# Antibody Fv replacements against a Reichenbachiella GLPGLI family protein

Target, a GLPGLI family protein from Reichenbachiella: MKIRVLSFFLLLSISAHAQIDTIVKIEFQSLSRGYYEHISITEDSLVVRKNENRSAEESVNKRALSKKEWKSLLKEFNHVNLESLPVLESPTMKRAYDGARHSSLKVYSTKSFYEHLFDDDNPHTKLQPVMKCIRSIAN

Starting Fv, heavy (HC) and light (LC) chains, each numbered sequentially: VH: QVQLKQSGPGLVAPSQSLSITCTVSGFRSLLPDISWVRQPPGKGLEWLGVIYKDGDTSYNSALKSRLTISKDNSKSQVFLKMNSLQSEDTARYYCASEESYEQAMAYWGQGTSVTVSA VL: DVLMTQSPLSLPVSLGDQASISCRSSQSFNPFLEFVFLEWYLQKPGQSPKLLIYKASSRYSGVPNRFSGSGSGTDFTLKISRVEAEDLGVYYCFQSFTAPYTFGGGTKLEIK

The two are predicted to dock like this:
């Protein structure tokens, strides 16, 4: 009986250390022929870079990110296991055959980097709230 | 296999309009992006424009005022119209399609030789 | 518009030579993109152009491995490790990152 109690405390100690990992940057990238969009979000900044009407003209929109906006975005990750991002299946594979945009969601943490690939604005269902939040912040 | 077949007139009077049809077969879904390219005799390739899958278009800057690219998805046809032709518009005109978004012009039509009489 | 400048304009070779063709763009192709929309085409006499290389370095289906593409930013290169008679013709680079899309001026690969 004492051995089970010691094992339980050891497991809790390991779990507590694993919870130190913190999201520091989120990037959305999307491209097709003549089109690109790049959204970069940190705790205190938003940068949106995209081309205009498929031309060489580029718009760059930079602003401070509010604490409320950052908190709202991180809230959408509450039910997301970051380590699972690379293995989440895209709902569609239209980018391979139908000319859909090639999109990625990249999450940078204090420990690592995680990436999910998908079509257009249509990530895995678990990440759809994240995508909606990114679009709300970047608009 | 994807095939592009072109039809249209080969001889055009000055100041008249050119119309070329590109008929596309062998695709699994809706028409892909279709580009138009021309080549004057003894000269290089000149990109004219593209009609995207969604129906939007992009055109060569110098020719934009005289070009229209359109399509009919139900007939799998893409159309090039060019107005106010002059002798320097004498060229071989090609349509070309992507295979996927990664290639602009994986498949090419046979070309249409257009002569604008002086 | 993005200007694509090829060099040389004419490249005389002997069969079996290595050949190298340069293409330079007037604008850098953006590091934010995972794909570089830069392509190489070969046009043999009397034929439609044919795709050789896409995404700067990927060989299209059926293209022999003696063809290789490289480059990034503004500078791109097509190499042929051993030129064969079937490789003769005019080579074009093409950008489709930014409309209006543009060809290079062409490089004629010909026998000395």
């Amino acid at each position: 009986m004492k051995i089970r109690v010691l094992s339980f405390f050891l497991l809790l100690s390991i779990s507590a250390h694993a919870q130190i990992d913190t999201i520091v940057k989120i990037e959305f990238q999307s491209l097709s022929r003549g089109y690109y969009e790049h959204i970069s979000i940190t705790e205190d900044s938003l940068v949106v870079r995209k081309n205009e009407n498929r031309s060489a003209e580029e718009s760059v929109n930079k602003r401070a990110l509010s604490k409320k906006e950052w908190k709202s975005l991180l809230k959408e990750f509450n039910h997301v296991n970051l380590e699972s991002l690379p293995v989440l299946e895209s709902p569609t594979m239209k980018r391979a055959y139908d000319g859909a945009r090639h999109s990625s969601l990249k999450v940078y943490s204090t420990k690592s980097f995680y990436e999910h690939l998908f079509d257009d604005d249509n990530p895995h269902t678990k990440l759809q709230p994240v995508m909606k939040c990114i679009r709300s912040i970047a608009n | 296999q994807v095939q592009l077949k072109q039809s249209g007139p080969g001889l055009v009077a000055p100041s008249q309009s050119l119309s070329i049809t590109c008929t596309v077969s062998g695709f699994r879904s809706l028409l892909p992006d279709i580009s138009w390219v021309r080549q004057p005799p003894g000269k290089g390739l000149e990109w004219l424009g593209v009609i995207y899958k969604d129906g939007d278009t992009s055109y060569n800057s110098a020719l934009k005022s005289r070009l229209t690219i359109s399509k009919d998805n139900s007939k799998s046809q893409v159309f090039l119209k060019m107005n106010s032709l002059q002798s320097e518009d004498t060229a071989r005109y090609y349509c070309a399609s992507e295979e996927s978004y990664e290639q602009a012009m994986a498949y090419w039509g046979q070309g249409t030789s257009v002569t604008v009489s002086a | 518009d993005v200007l694509m400048t090829q060099s040389p304009l004419s490249l005389p070779v002997s069969l079996g030579d290595q050949a190298s063709i340069s293409c330079r763009s007037s604008q850098s192709f953006n590091p934010f993109l995972e794909f570089v929309f830069l392509e190489w085409y070969l046009q043999k006499p009397g034929q439609s152009p044919k795709l050789l290389i896409y995404k700067a370095s990927s060989r299209y289906s059926g293209v022999p491995n003696r063809f290789s593409g490289s480059g990034s930013g503004t500078d791109f290169t097509l190499k042929i490790s051993r030129v064969e008679a079937e490789d003769l013709g005019v080579y074009y680079c093409f950008q489709s990152f930014t409309a209006p899309y543009t060809f290079g001026g062409g490089t004629k690969l010909e026998i000395k």

All structures and effects on binding described here were computed, not measured.

## HC Y52W and LC F35K

HC Y52, in CDR-H2, lay against target R54, and LC F35, in CDR-L1, against target L31 and H102. The mutant came out behind the starting design in the prediction and could not be placed reliably. Lysine may have been a poor partner for the nonpolar target L31.

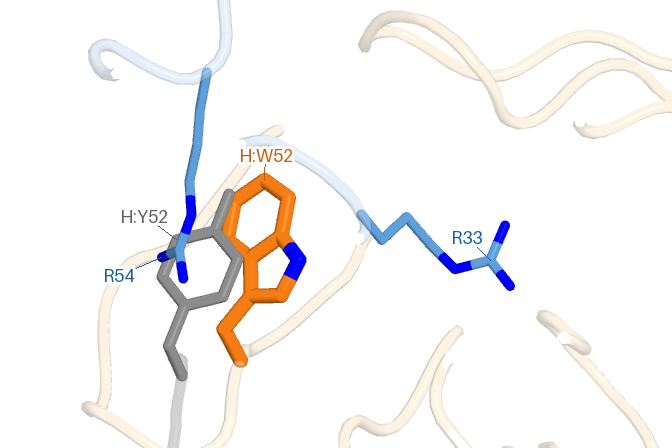
HC Y52W near target R33 and R54, with the old side chain gray, the new one orange and target residues blue. These views use one predicted model apiece and draw its polar contacts as dashes; the text goes by what most predictions agree on, which may be fewer bonds.

## HC Y52R, LC T98N and LC Y101R

Besides HC Y52, this mutant altered two CDR-L3 residues: LC T98 touched target S55 and A56, and LC Y101 touched target R33 and G34. The combination was predicted to be strongly deleterious. Its binding mode was uncertain, but arginines introduced beside target R33 and R54 could have caused repulsion.

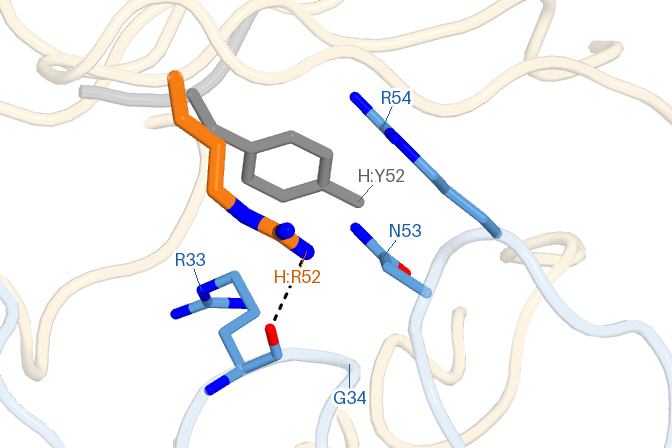
HC Y52R with target R33, G34, N53 and R54.

## HC Y52L, LC L33K and LC F97V

HC Y52 was replaced along with LC L33 (CDR-L1), which contacted target L31 and Y36, and LC F97 (CDR-L3), which also met target Y36. The prediction put this mutant far behind, with no dependable structure. Both LC replacements plausibly reduced the nonpolar cover over target Y36.

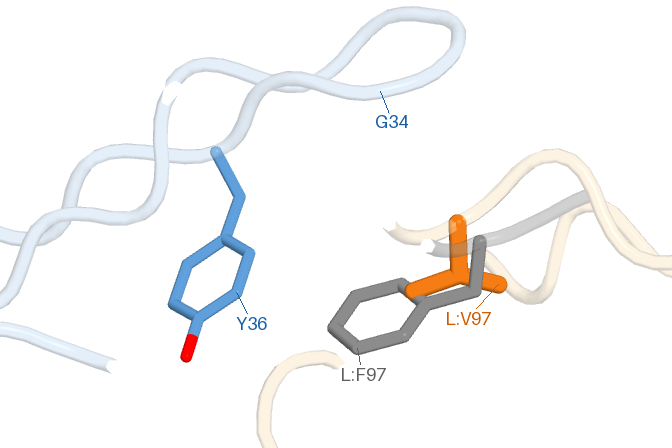
LC F97V with target G34 and Y36.

## HC Y52K and HC S58T

Both CDR-H2 positions faced target R54, which HC Y52 rested against and HC S58 only grazed. The pair was predicted to be deleterious and left the docking unresolved. Exchanging a ring for a positive charge next to arginine was the likelier cause, though neither replacement was tested alone.

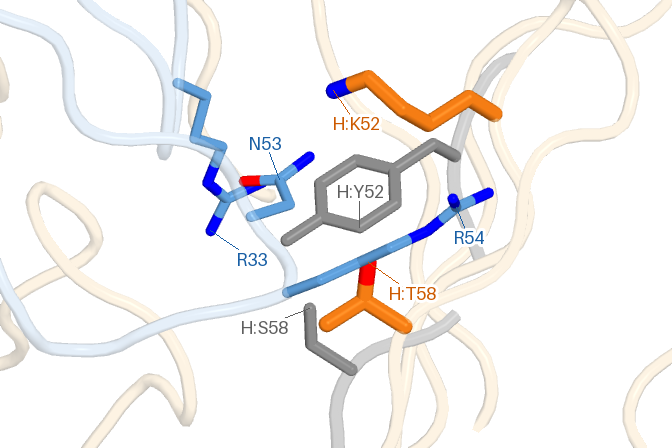
HC Y52K and HC S58T with target R33, N53 and R54.

## HC Y101F and LC F37D

HC Y101, in CDR-H3, contacted target R95 and H102, hydrogen-bonded to the latter, and bonded to target R33 through its own backbone. LC F37, in CDR-L1, covered target L31, S32 and R33. This mutant came out far behind in the prediction, without a trustworthy placement. It lacked the tyrosine hydroxyl, and aspartate probably could not supply the broad nonpolar face of LC F37.

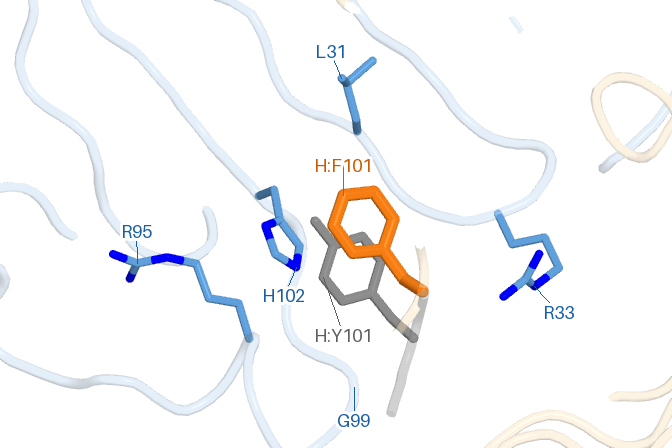
HC Y101F with target L31, R33, R95, G99 and H102.

## HC Y52D and LC E34S

HC Y52 flanked target R54, while LC E34, in CDR-L1, formed a salt bridge with target K106 close to the like-charged target E115. A strongly deleterious effect was predicted, and the complex was poorly defined. Losing both the ring and the salt bridge may have outweighed any new attraction to target R54 or relief from target E115.

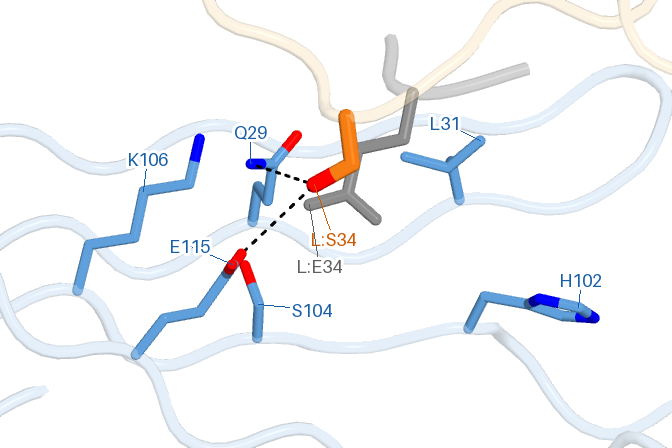
LC E34S with target Q29, L31, H102, S104, K106 and E115.

## HC S100I, HC A104N and LC S96D

In CDR-H3, HC S100 brushed target R33 and A96, and HC A104 sat against target R33. LC S96, in CDR-L3, touched and hydrogen-bonded to the same arginine. The mutant fell far behind in the prediction. No reliable geometry emerged, but three larger side chains may have crowded target R33 despite the complementary charge of aspartate.

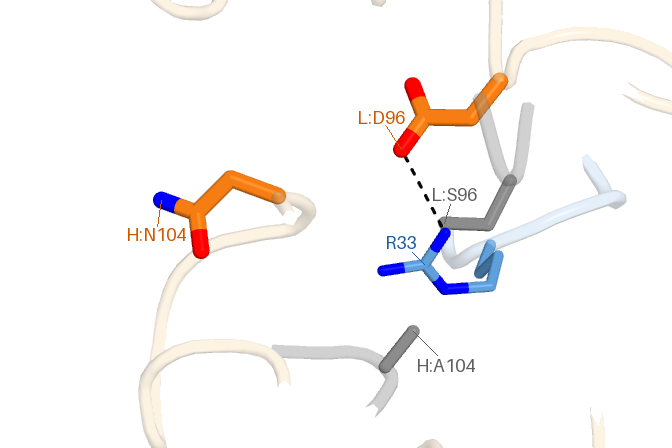
LC S96D and HC A104N with target R33.

## HC L31S and LC T98G

HC L31, in CDR-H1, had no consistent target contact, whereas LC T98 leaned on target S55 and A56. This pair was predicted to be beneficial and was carried forward. HC S31 likewise made no lasting contact, LC G98 only skimmed target R54, S55 and A56, and LC N30 gained a hydrogen bond to target E58. Glycine may have let the LC loops settle differently, although the contacts did not reveal which replacement mattered.

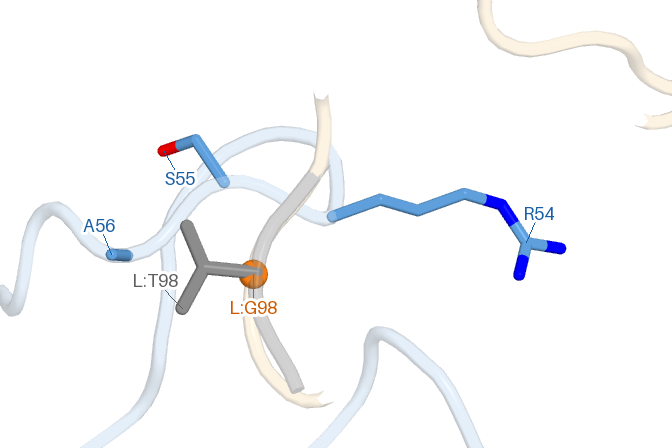
LC T98G with target R54, S55 and A56.

## HC Q103D and LC S96R

In the best design so far, the backbone of HC Q103 (CDR-H3) hydrogen-bonded to target R33, which LC S96 also touched. The replacements were predicted to be strongly deleterious, leaving the binding mode in doubt. A bulky cation at LC 96 could have both crowded and repelled target R33.

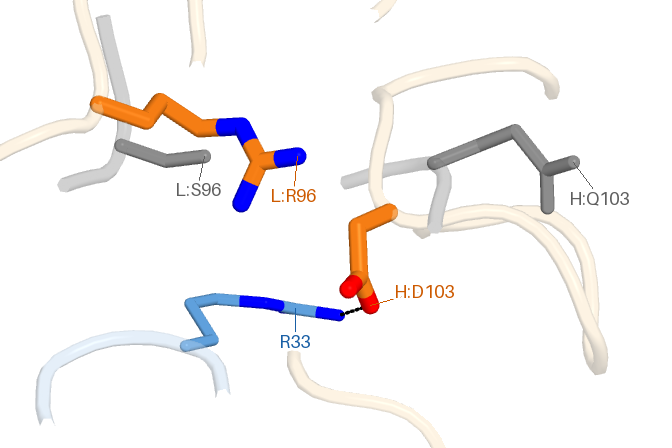
HC Q103D and LC S96R with target R33.

## HC S100P, HC Y101E and HC Q103L

Within CDR-H3, HC S100 lightly touched target A96, HC Y101 contacted and hydrogen-bonded to target H102, and the backbones of HC Y101 and Q103 bonded to target R33. The mutant came out far ahead in the prediction and became the best design so far.

HC P100 nestled against target A96 and Y97, its backbone hydrogen-bonding to target H102. HC E101 met target A96, and HC L103 lay across target S32, R33 and H102. HC S31 now touched and hydrogen-bonded to target D98, and HC D33 pressed against target R33, while LC S96 and Y101 lost contact with that arginine. Proline may have stiffened the loop while leucine added nonpolar surface, but their contributions could not be separated from that of the glutamate.

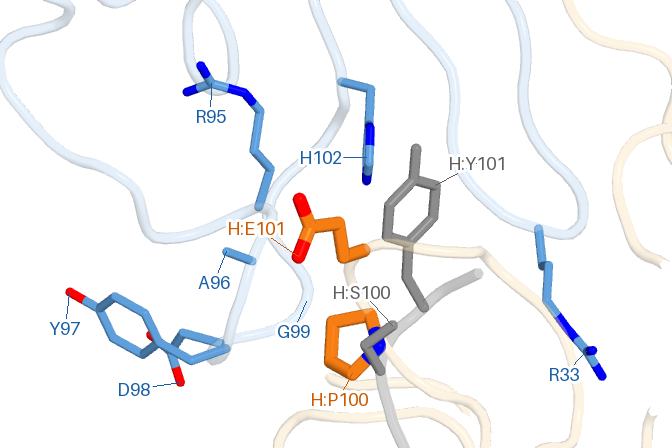
HC S100P and HC Y101E with target R33, R95, A96, Y97, D98, G99 and H102.

## HC Y52W, HC E98D and LC N30T

HC Y52 adjoined target R54, and HC E98 (CDR-H3) adjoined target R33. LC N30 (CDR-L1) touched target Y36 and hydrogen-bonded to target E58. The prediction placed this mutant behind the best design so far.

HC W52 kept the target R54 contact and bonded to the backbone of target R33, while HC D98 formed a salt bridge with that arginine. Hydrogen bonds also appeared elsewhere. However, LC T30 disengaged, HC S31 lost target D98, and HC D33 lost its close fit against target R33. These losses apparently outweighed the gains.

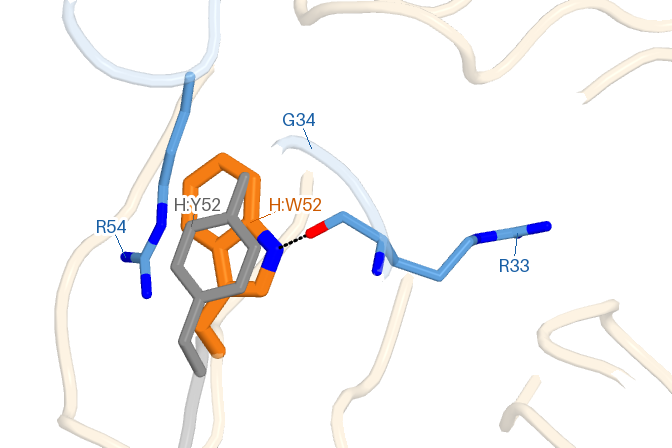
HC Y52W with target R33, G34 and R54.

## HC Y52W and LC F32L

HC Y52 bordered target R54, and LC F32, in CDR-L1, spanned target H38 and R49. The pair was predicted to be deleterious. HC W52 spread over target R33, G34 and R54, and LC L32 retained both partners, but HC S31 again lost target D98 and HC D33 its fit against target R33. The larger ring may have disturbed its neighbours, and leucine cannot stack as phenylalanine does.

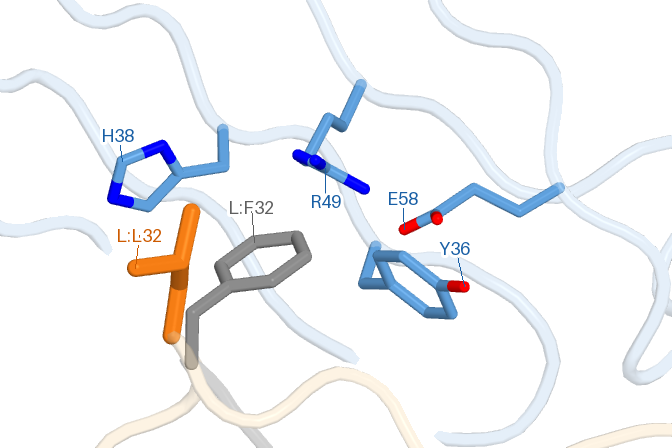
LC F32L with target Y36, H38, R49 and E58.

## LC F32S and LC E39D

LC F32 covered target H38 and R49, and LC E39, at the end of CDR-L1, formed a salt bridge with target R33. In the prediction, the mutant came out far behind. LC D39 preserved the bridge and HC E98 added another, but LC S32 reached only target H38. The same HC S31 and D33 contacts disappeared, here without any HC replacement. Loss of the aromatic surface probably contributed.

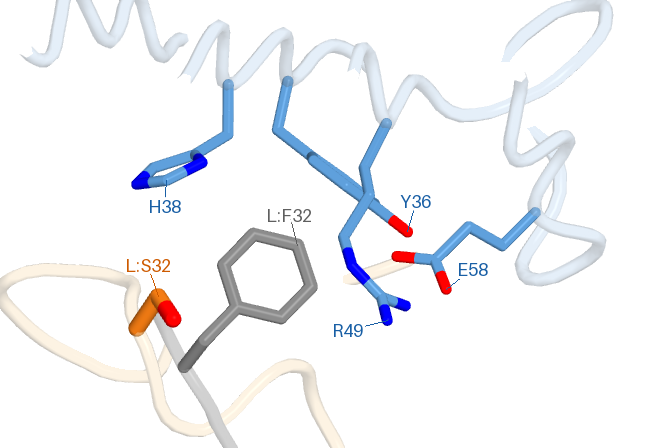
LC F32S with target Y36, H38, R49 and E58.

## HC E98D and LC F32L

HC E98 rested against target R33, and LC F32 against target H38 and R49. Together the replacements were predicted to be deleterious. LC L32 held only target R49. HC D98 gained a salt bridge to target R33, and LC S96 and the HC L103 backbone bonded to it, but HC D33 lost its own bridge and neither it nor HC L103 still fitted against that arginine. The new bridge thus seemed a trade rather than an addition.

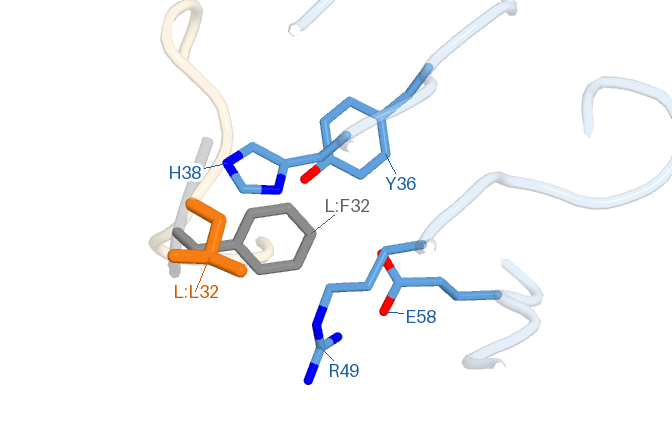
LC F32L with target Y36, H38, R49 and E58.

## Final design and target preferences

The best design overall carried HC L31S, S100P, Y101E and Q103L with LC T98G. It came out far ahead of the start in the prediction, with a confidently modelled interface.

Final sequence: VH: QVQLKQSGPGLVAPSQSLSITCTVSGFRSLSPDISWVRQPPGKGLEWLGVIYKDGDTSYNSALKSRLTISKDNSKSQVFLKMNSLQSEDTARYYCASEEPEELAMAYWGQGTSVTVSA VL: DVLMTQSPLSLPVSLGDQASISCRSSQSFNPFLEFVFLEWYLQKPGQSPKLLIYKASSRYSGVPNRFSGSGSGTDFTLKISRVEAEDLGVYYCFQSFGAPYTFGGGTKLEIK

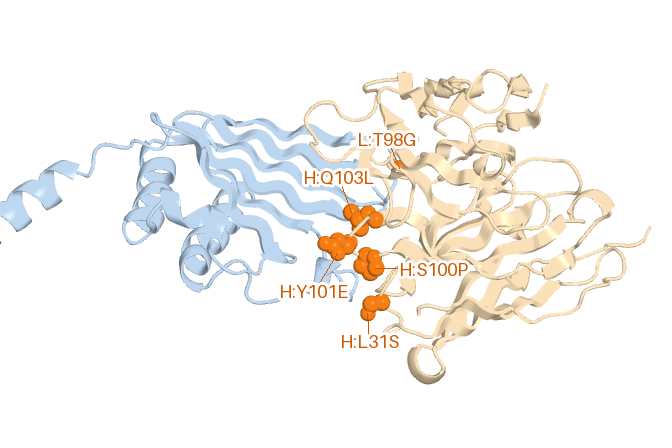
The whole final complex, with the target pale blue, the binder pale orange and side chains differing from the start as orange spheres.

The predictions favored acidic and nonpolar partners around two target arginines. Target R33 paired with HC D33 and LC E39, flanked by HC E98, HC L103 and LC F37. Target R54 paired with HC D54 and D56, beside HC Y52 and the backbone of LC A99. Nonpolar LC L33, F35, F37 and F97 covered the patch around target L31 and Y36, and aromatic LC F32 suited target H38 and R49.

The predictions also favored HC P100, E101 and L103 as a set against target A96, Y97 and H102, and glycine at LC 98 together with serine at HC 31. Polar anchors completed the interface: HC S29, S31 and K53 at target D98, LC N30 at target E58, and LC E34 at target K106.

They disfavored mutants that placed cations beside the target arginines, put charges into the nonpolar LC patch, shrank LC F32 or replaced HC Y52. Because every mutant combined replacements, these single-position preferences remained inferences.